The target is the C-type lectin domain of ladderlectin from rainbow trout (Oncorhynchus mykiss), and the binder is a nanobody. Every structure and binding effect described here comes from computation, and none has been measured.

Target sequence: GSRCFMFVETARSWPLAERHCVSLGANLASVHSSAEYQFLQEVVASKTGGFSTPWIGGFDAVQDRLWFWSDGSEFDYQNWKKGEPNNSGGREPCIVINWRDEYRWNDINCGNSFPSGVLQ

Starting nanobody: EVQLVESGGGTVQPGGSLRLSCEVSGTGVRIILVGWDRQAPGKQRELVATILSYGKTDYADSVKGRFAISRDKDKNTVYLEMNNLKPEDTAVYYCDVLYLNLPRRRMELSWGQGTQVTVSS

Modelled complex:
Amino acid sequence: GSRCFMFVETARSWPLAERHCVSLGANLASVHSSAEYQFLQEVVASKTGGFSTPWIGGFDAVQDRLWFWSDGSEFDYQNWKKGEPNNSGGREPCIVINWRDEYRWNDINCGNSFPSGVLQ
Amino acid sequence: EVQLVESGGGTVQPGGSLRLSCEVSGTGVRIILVGWDRQAPGKQRELVATILSYGKTDYADSVKGRFAISRDKDKNTVYLEMNNLKPEDTAVYYCDVLYLNLPRRRMELSWGQGTQVTVSS
């Protein structure tokens, strides 16, 4: 079905970004297909004029390779940059998109500050 | 379901101190972040302080240097120590928690009923 993506420019840590989204009845974005990923990238580009690196809703709930979407949907699509995830984010890493020259996913420490890709 | 019990509100004179407490309990959850919000009459709710499960804290500019948030790991209790209180700190203070609902695999936010803090002579 149709899904509505938004971009929130304010940089926050992942937990604060997710808290912000949930307080408004939303979540950080889940992505379930290449078409959805392309839509999210287009929303980011339209708001920023480029390839900003926002958080999305992916996080590692059990430390190592058990990824979840914060909205509770099935983690059934992946678009990791080559060599990722490599646990460079430490305990409880989180997902950013548009990472560097491949514009794919990277796992990064959830305490870093980035804008947000939001799904309503 | 998560349950939140706030305590420690009251009336103090300007320059005084209070310590708020929030006891967090629940089954089938993983606590991610606990925060304190406040809402003064006629104003919008403001996030004042947060503490992550691993101890990292963050504060609103209006309270930096005066408020301190901390966690008692043994009791799953979070504290907000408020020092050098000013009349503009008068508000209802709410504890809230962002948690992972383990059965539902979803992030959820819950909050308490609030505790009144009044700063006046």

Residues are numbered sequentially along each chain, without an antibody numbering scheme, and all mutations are in the binder.

The starting design sits across a target helix and its neighbouring loops. On the helix, the target's Arg19 forms salt bridges with the binder's Asp37 and Asp96 and is flanked by the binder's Leu47, Leu98 and Leu109. The binder's Ile32, Leu33, Thr50 and Leu52 cover the target's Pro15 and Leu16.

In CDR3, Met107 lies among the target's Trp14, Glu18, Phe59 and Ser70, making a backbone hydrogen bond with Ser70, while Leu100 meets the target's Phe59. In CDR1, Arg30 pairs with the target's Glu92 and hydrogen-bonds to the backbone of its Ala61.

Q: Does mutating Tyr54 to Asp impair binding to the target?

A: No, it improves predicted binding. This CDR2 tyrosine only grazes the target's Gly111, and the aspartate finds no lasting partner. The binder's Arg106 also loses touch with the target's Gly72. The contacts do not explain the gain, though they suggest the ring contributes little. Asp54 is carried forward.

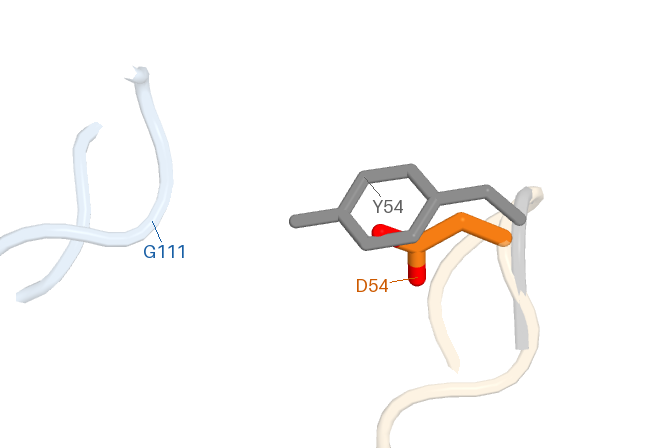
Tyr54 to Asp near the target's Gly111, with the old side chain gray, the new one orange and target residues blue. Dashes in these pictures mark polar contacts in a single prediction; the text goes by what most predictions agree on, which may be fewer bonds.

Q: Would you keep or drop a candidate with Asp96 to Lys and Arg106 to Glu?

A: Drop it; predicted binding suffers badly. Before these CDR3 mutations, Asp96 pairs with the target's Arg19 and Arg106 rests against its Asp71. Afterwards the binder cannot be placed reliably. Each mutation would bring like charges together, so repulsion is a likely cause, but this candidate cannot separate their effects.

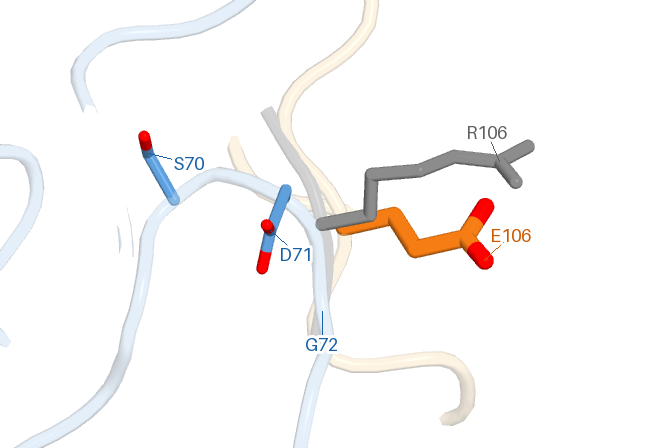
Arg106 to Glu, laid onto the earlier design's pose, beside the target's Ser70, Asp71 and Gly72.

Q: Should Ile32 to Ala with Asp96 to Glu be avoided?

A: Not necessarily; the pair is predicted to be neutral. CDR1 position 32 only brushes the target's Pro15 with either side chain, and Glu96 preserves the salt bridge to its Arg19. Charge seems to matter more than length at 96. The binder's Leu33 gains contact with Arg19 and its Lys56 hydrogen-bonds to the target's Gly111 backbone, without net benefit. Neither mutation is adopted.

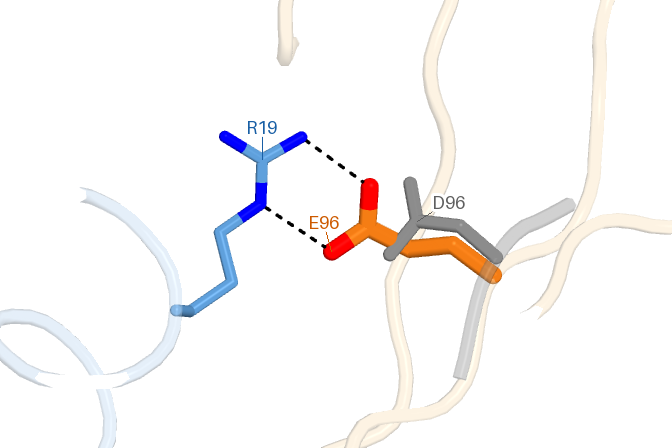
Asp96 to Glu beside the target's Arg19.

Q: In your view, is Arg106 to Tyr with Glu108 to Asp a gain or a loss for binding?

A: Seemingly a loss, going by the prediction. Arg106 lies against the target's Asp71, whereas tyrosine only skims the loop from Ser70 to Gly72. Nearby in CDR3, either acid at 108 just reaches the target's Val22. Removing a positive charge near Asp71 could cost something, but neither mutation is isolated, and both are dropped.

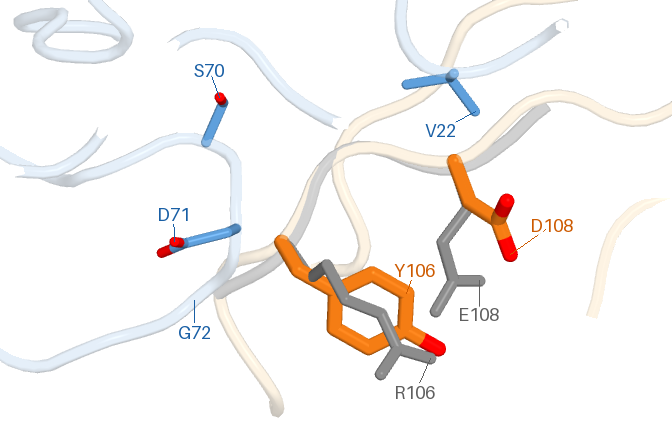
Arg106 to Tyr and Glu108 to Asp with the target's Val22, Ser70, Asp71 and Gly72.

Q: Do Arg30 to Lys and Leu100 to Phe together impair binding?

A: No, they improve computed binding. Lys30 retains arginine's salt bridge to the target's Glu92 and its hydrogen bond to the Ala61 backbone. Where Leu100 meets only the target's Phe59, phenylalanine also reaches Ala61 and Phe68. A broad ring plausibly suits this aromatic patch, although the gain belongs to the pair. Both mutations join the best design so far.

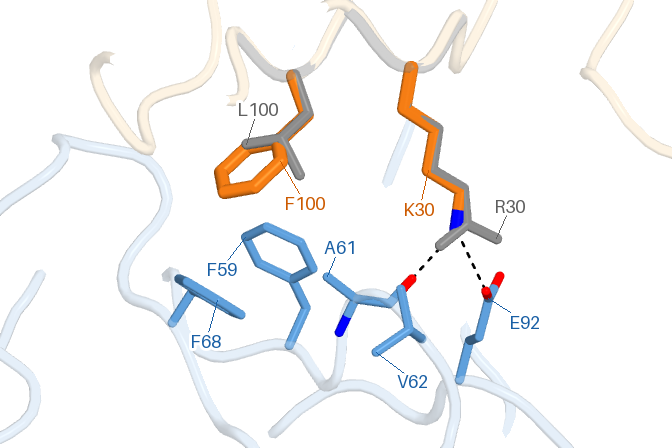
Leu100 to Phe and Arg30 to Lys with the target's Phe59, Ala61, Val62, Phe68 and Glu92.

Q: Would you keep the Phe100 to Gln candidate or drop it?

A: Drop it; modelled binding suffers. Glutamine still touches the target's Phe59 but gives up Ala61 and Phe68. This single mutation shows that position 100 matters, probably because a flexible polar chain covers the hydrophobic patch poorly.

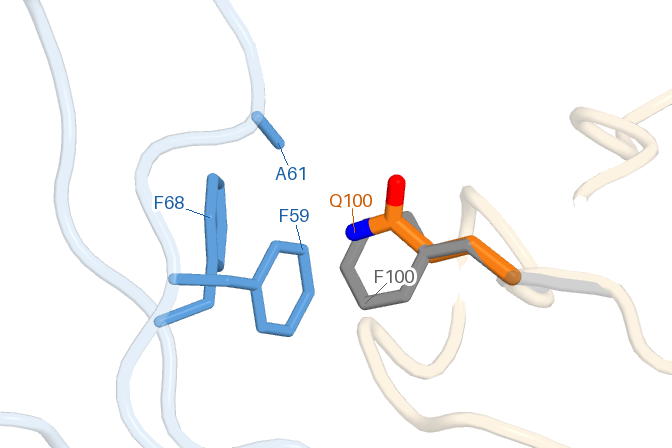
Phe100 to Gln beside the target's Phe59, Ala61 and Phe68.

Q: Should the combination of Lys30 to Trp, Arg105 to Gln, Met107 to Leu and Glu108 to Phe be avoided?

A: Yes, predicted binding drops sharply. Trp30 forfeits the salt bridge to the target's Glu92 and the hydrogen bond to Ala61, merely grazing Phe59 and Ala61. In CDR3, Gln105 still meets the target's Phe68, Leu107 keeps methionine's contacts, and Phe108 loses a faint contact with its Val22. The missing polar links at 30 are the leading suspect, though any of the mutations could contribute. None is kept.

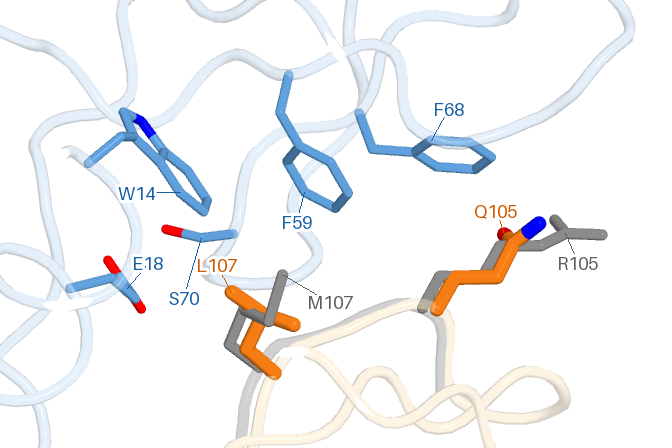
Met107 to Leu and Arg105 to Gln with the target's Trp14, Glu18, Phe59, Phe68 and Ser70.

Q: Is a candidate with Leu33 to Val, Thr50 to Ile, Leu98 to Met and Arg106 to Glu a gain or a loss?

A: A predicted loss. The shorter Val33 holds the target's Pro15 but misses Leu16, which position 50 still touches. Met98 adds the target's Val22 to Glu18 and Arg19, while Glu106 loses a light contact with the loop around its Asp71.

Elsewhere, the binder's Lys30 loses its hydrogen bond to Ala61, and Met107 loses both Trp14 and its backbone bond to Ser70. The interface seems to loosen broadly, with no single culprit, and the candidate is dropped. It does still dock with Glu106, hinting that Lys96 was the greater problem earlier.

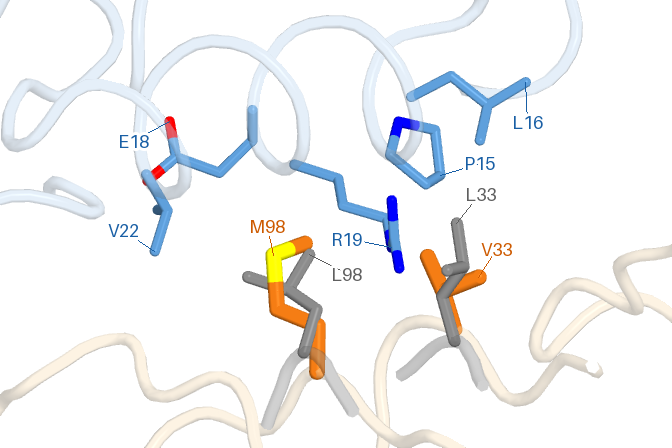
Leu98 to Met and Leu33 to Val with the target's Pro15, Leu16, Glu18, Arg19 and Val22.

Q: Does Ser53 to Glu impair binding?

A: No; predicted binding is left intact. Neither side chain at this CDR2 position makes a persistent contact with the target, which probably explains the indifference. Ser53 stays.

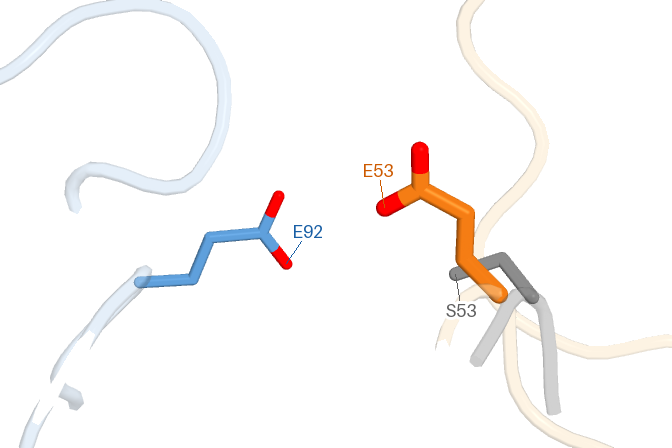
Ser53 to Glu with the target's Glu92.

Q: Would you keep the Asp58 to Glu candidate or drop it?

A: Either way; computed binding hardly shifts. The longer CDR2 side chain settles against the target's Leu16, which aspartate only brushes. An acid presumably has little to offer a leucine beyond its short carbon stem. Asp58 stays.

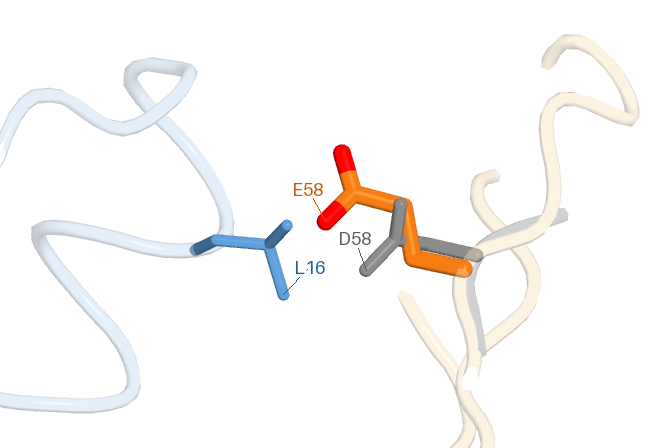
Asp58 to Glu beside the target's Leu16.

Q: Should the combination of Leu52 to Asn, Ser53 to Glu, Asp96 to Glu and Arg105 to Pro be avoided?

A: No, it boosts predicted binding. Asn52 trades leucine's firm contact with the target's Pro15 for light touches on Pro15 and Gly111. Glu53 lies near the target's Glu92, normally an unfavorable pairing. Glu96 maintains the bridge to its Arg19, and position 105 shifts from its Phe68 to Gly72.

The binder's Lys30 now leans on the target's Ala61 and Val62 but loses its hydrogen bond, and the binder's Leu98 takes over Val22 from Leu109. Proline might stiffen CDR3, but the contacts give no clear cause for the gain. All four mutations enter the best design so far.

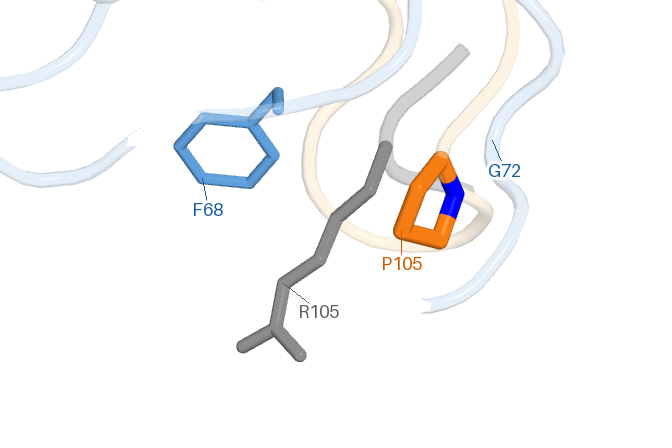
Arg105 to Pro with the target's Phe68 and Gly72.

Q: Would you call Glu53 to His a gain or a loss?

A: Seemingly neither; the prediction is a wash. Histidine removes the like-charge pairing and only grazes the target's Glu92. The binder's Leu102 gains the target's Phe68, while Lys30 loses its Val62. Any repulsion from Glu53 appears to cost little, and it stays.

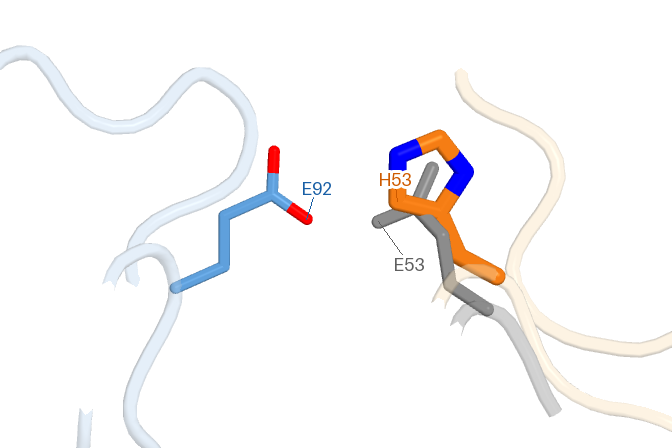
Glu53 to His beside the target's Glu92.

Q: Do Glu53 to Ile and Arg106 to Tyr together impair binding?

A: No; modelled binding is about the same. Ile53 just reaches the target's Glu92, and Tyr106, like arginine, skims its Ser70 and Gly72. The binder gains contacts at Asn52, Lys56 and Leu102 and loses some at Lys30, Leu33 and Met107, including the backbone bond to Ser70.

Tyrosine's acceptability here suggests that its earlier loss owed something to Asp108 or to the different surrounding design. Neither mutation is adopted.

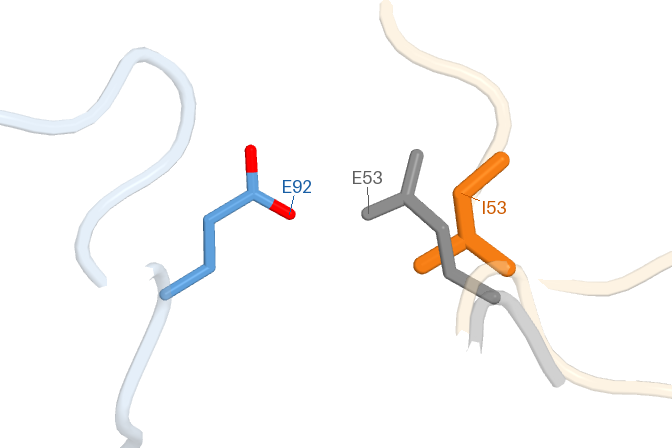
Glu53 to Ile beside the target's Glu92.

Q: Would you keep the Phe100 to Leu candidate or drop it?

A: Drop it; predicted binding suffers. Phe100 now spans the target's Phe59, Val62, Phe68 and Ser70, while leucine reaches only Phe59. The binder gains contacts at Pro105, Arg106 and Leu109 but sheds others at Lys30, Ile32 and Leu33. With both leucine and glutamine falling short, the patch seems to need the ring's breadth, beyond hydrophobicity alone.

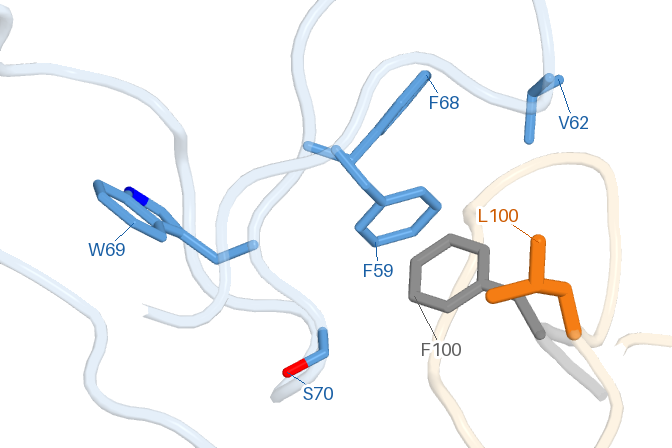
Phe100 to Leu with the target's Phe59, Val62, Phe68, Trp69 and Ser70.

Q: Should Pro105 to Arg be avoided?

A: Not necessarily; it is computed to be neutral. Proline rests on the target's Gly72, whereas arginine hydrogen-bonds to that residue's backbone and touches Phe68. The binder's Lys56 gains a hydrogen bond to the target's Gly111, while Met107 loses its bond to Ser70. Proline alone therefore seems unlikely to explain the earlier gain, which may come from Asn52 or the combination. Pro105 stays.

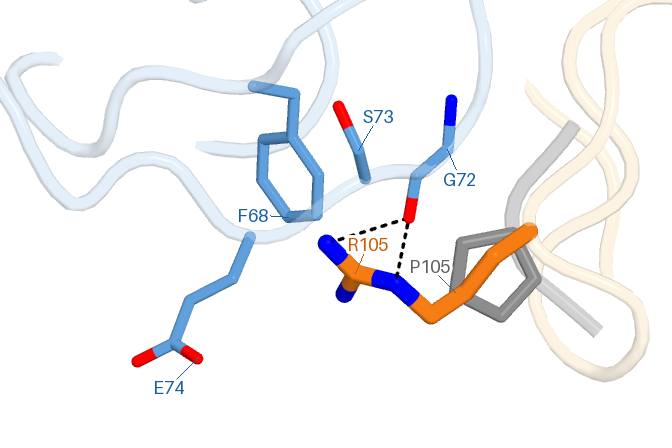
Pro105 to Arg with the target's Phe68, Gly72, Ser73 and Glu74.

Q: Do you see Leu33 to Gln as a gain or a loss?

A: Seemingly neither, as predicted binding holds level. In CDR1, glutamine keeps the target's Pro15 and Leu16 but loses Arg19, while the binder's Leu98 gains Pro15 and gives up Val22. Enough length to reach Leu16 may matter more here than strict hydrophobicity. Leu33 stays.

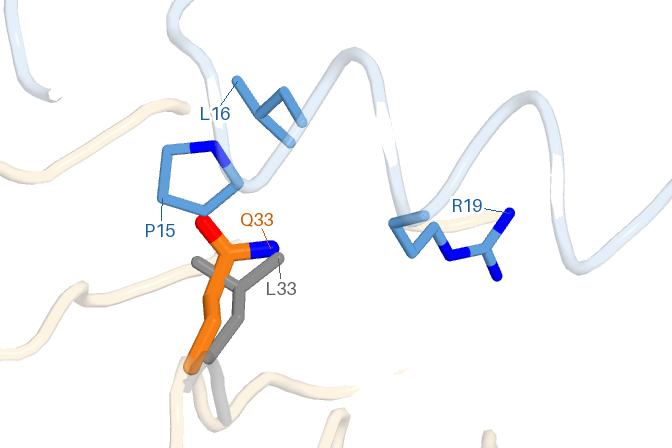
Leu33 to Gln with the target's Pro15, Leu16 and Arg19.

The best design overall carries Arg30 to Lys, Leu52 to Asn, Ser53 to Glu, Tyr54 to Asp, Asp96 to Glu, Leu100 to Phe and Arg105 to Pro. It is predicted to bind far better than the starting design, with a confidently modelled interface.

Final nanobody: EVQLVESGGGTVQPGGSLRLSCEVSGTGVKIILVGWDRQAPGKQRELVATINEDGKTDYADSVKGRFAISRDKDKNTVYLEMNNLKPEDTAVYYCEVLYFNLPRPRMELSWGQGTQVTVSS

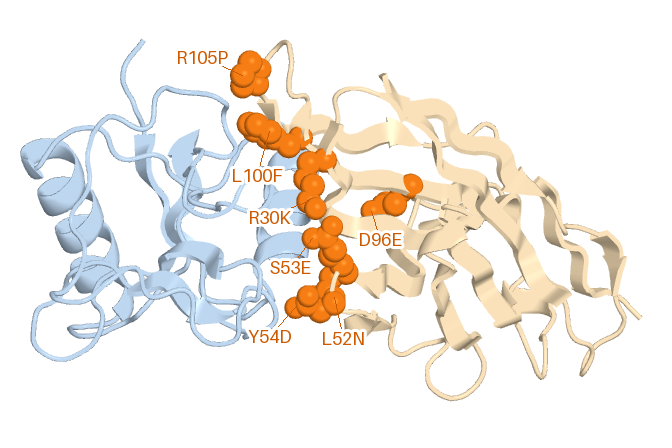
The whole final complex, with the target pale blue, the binder pale orange and side chains that differ from the start as orange spheres.

For this target, the predictions favor a binder that surrounds the helix residue Arg19 with acids, Asp37 and either Asp or Glu at 96, backed by leucines at 47, 98 and 109. They favor phenylalanine at 100 over the target's Phe59 and Phe68, the preference best supported by single mutations, and lysine or arginine at 30 facing its Glu92. The binder's Met107 sits between the helix and loops, though its role is never tested alone, and Leu or Gln at 33 covers the target's Pro15 and Leu16.

Binder positions 53, 58 and 105 tolerate the substitutions tried singly, and Asp is preferred to Tyr at 54. The predictions argue against Leu or Gln at 100. Less certainly, since these mutations come only in combinations, they also argue against a positive charge at 96, tryptophan at 30, an acid at 106 and replacing Glu108.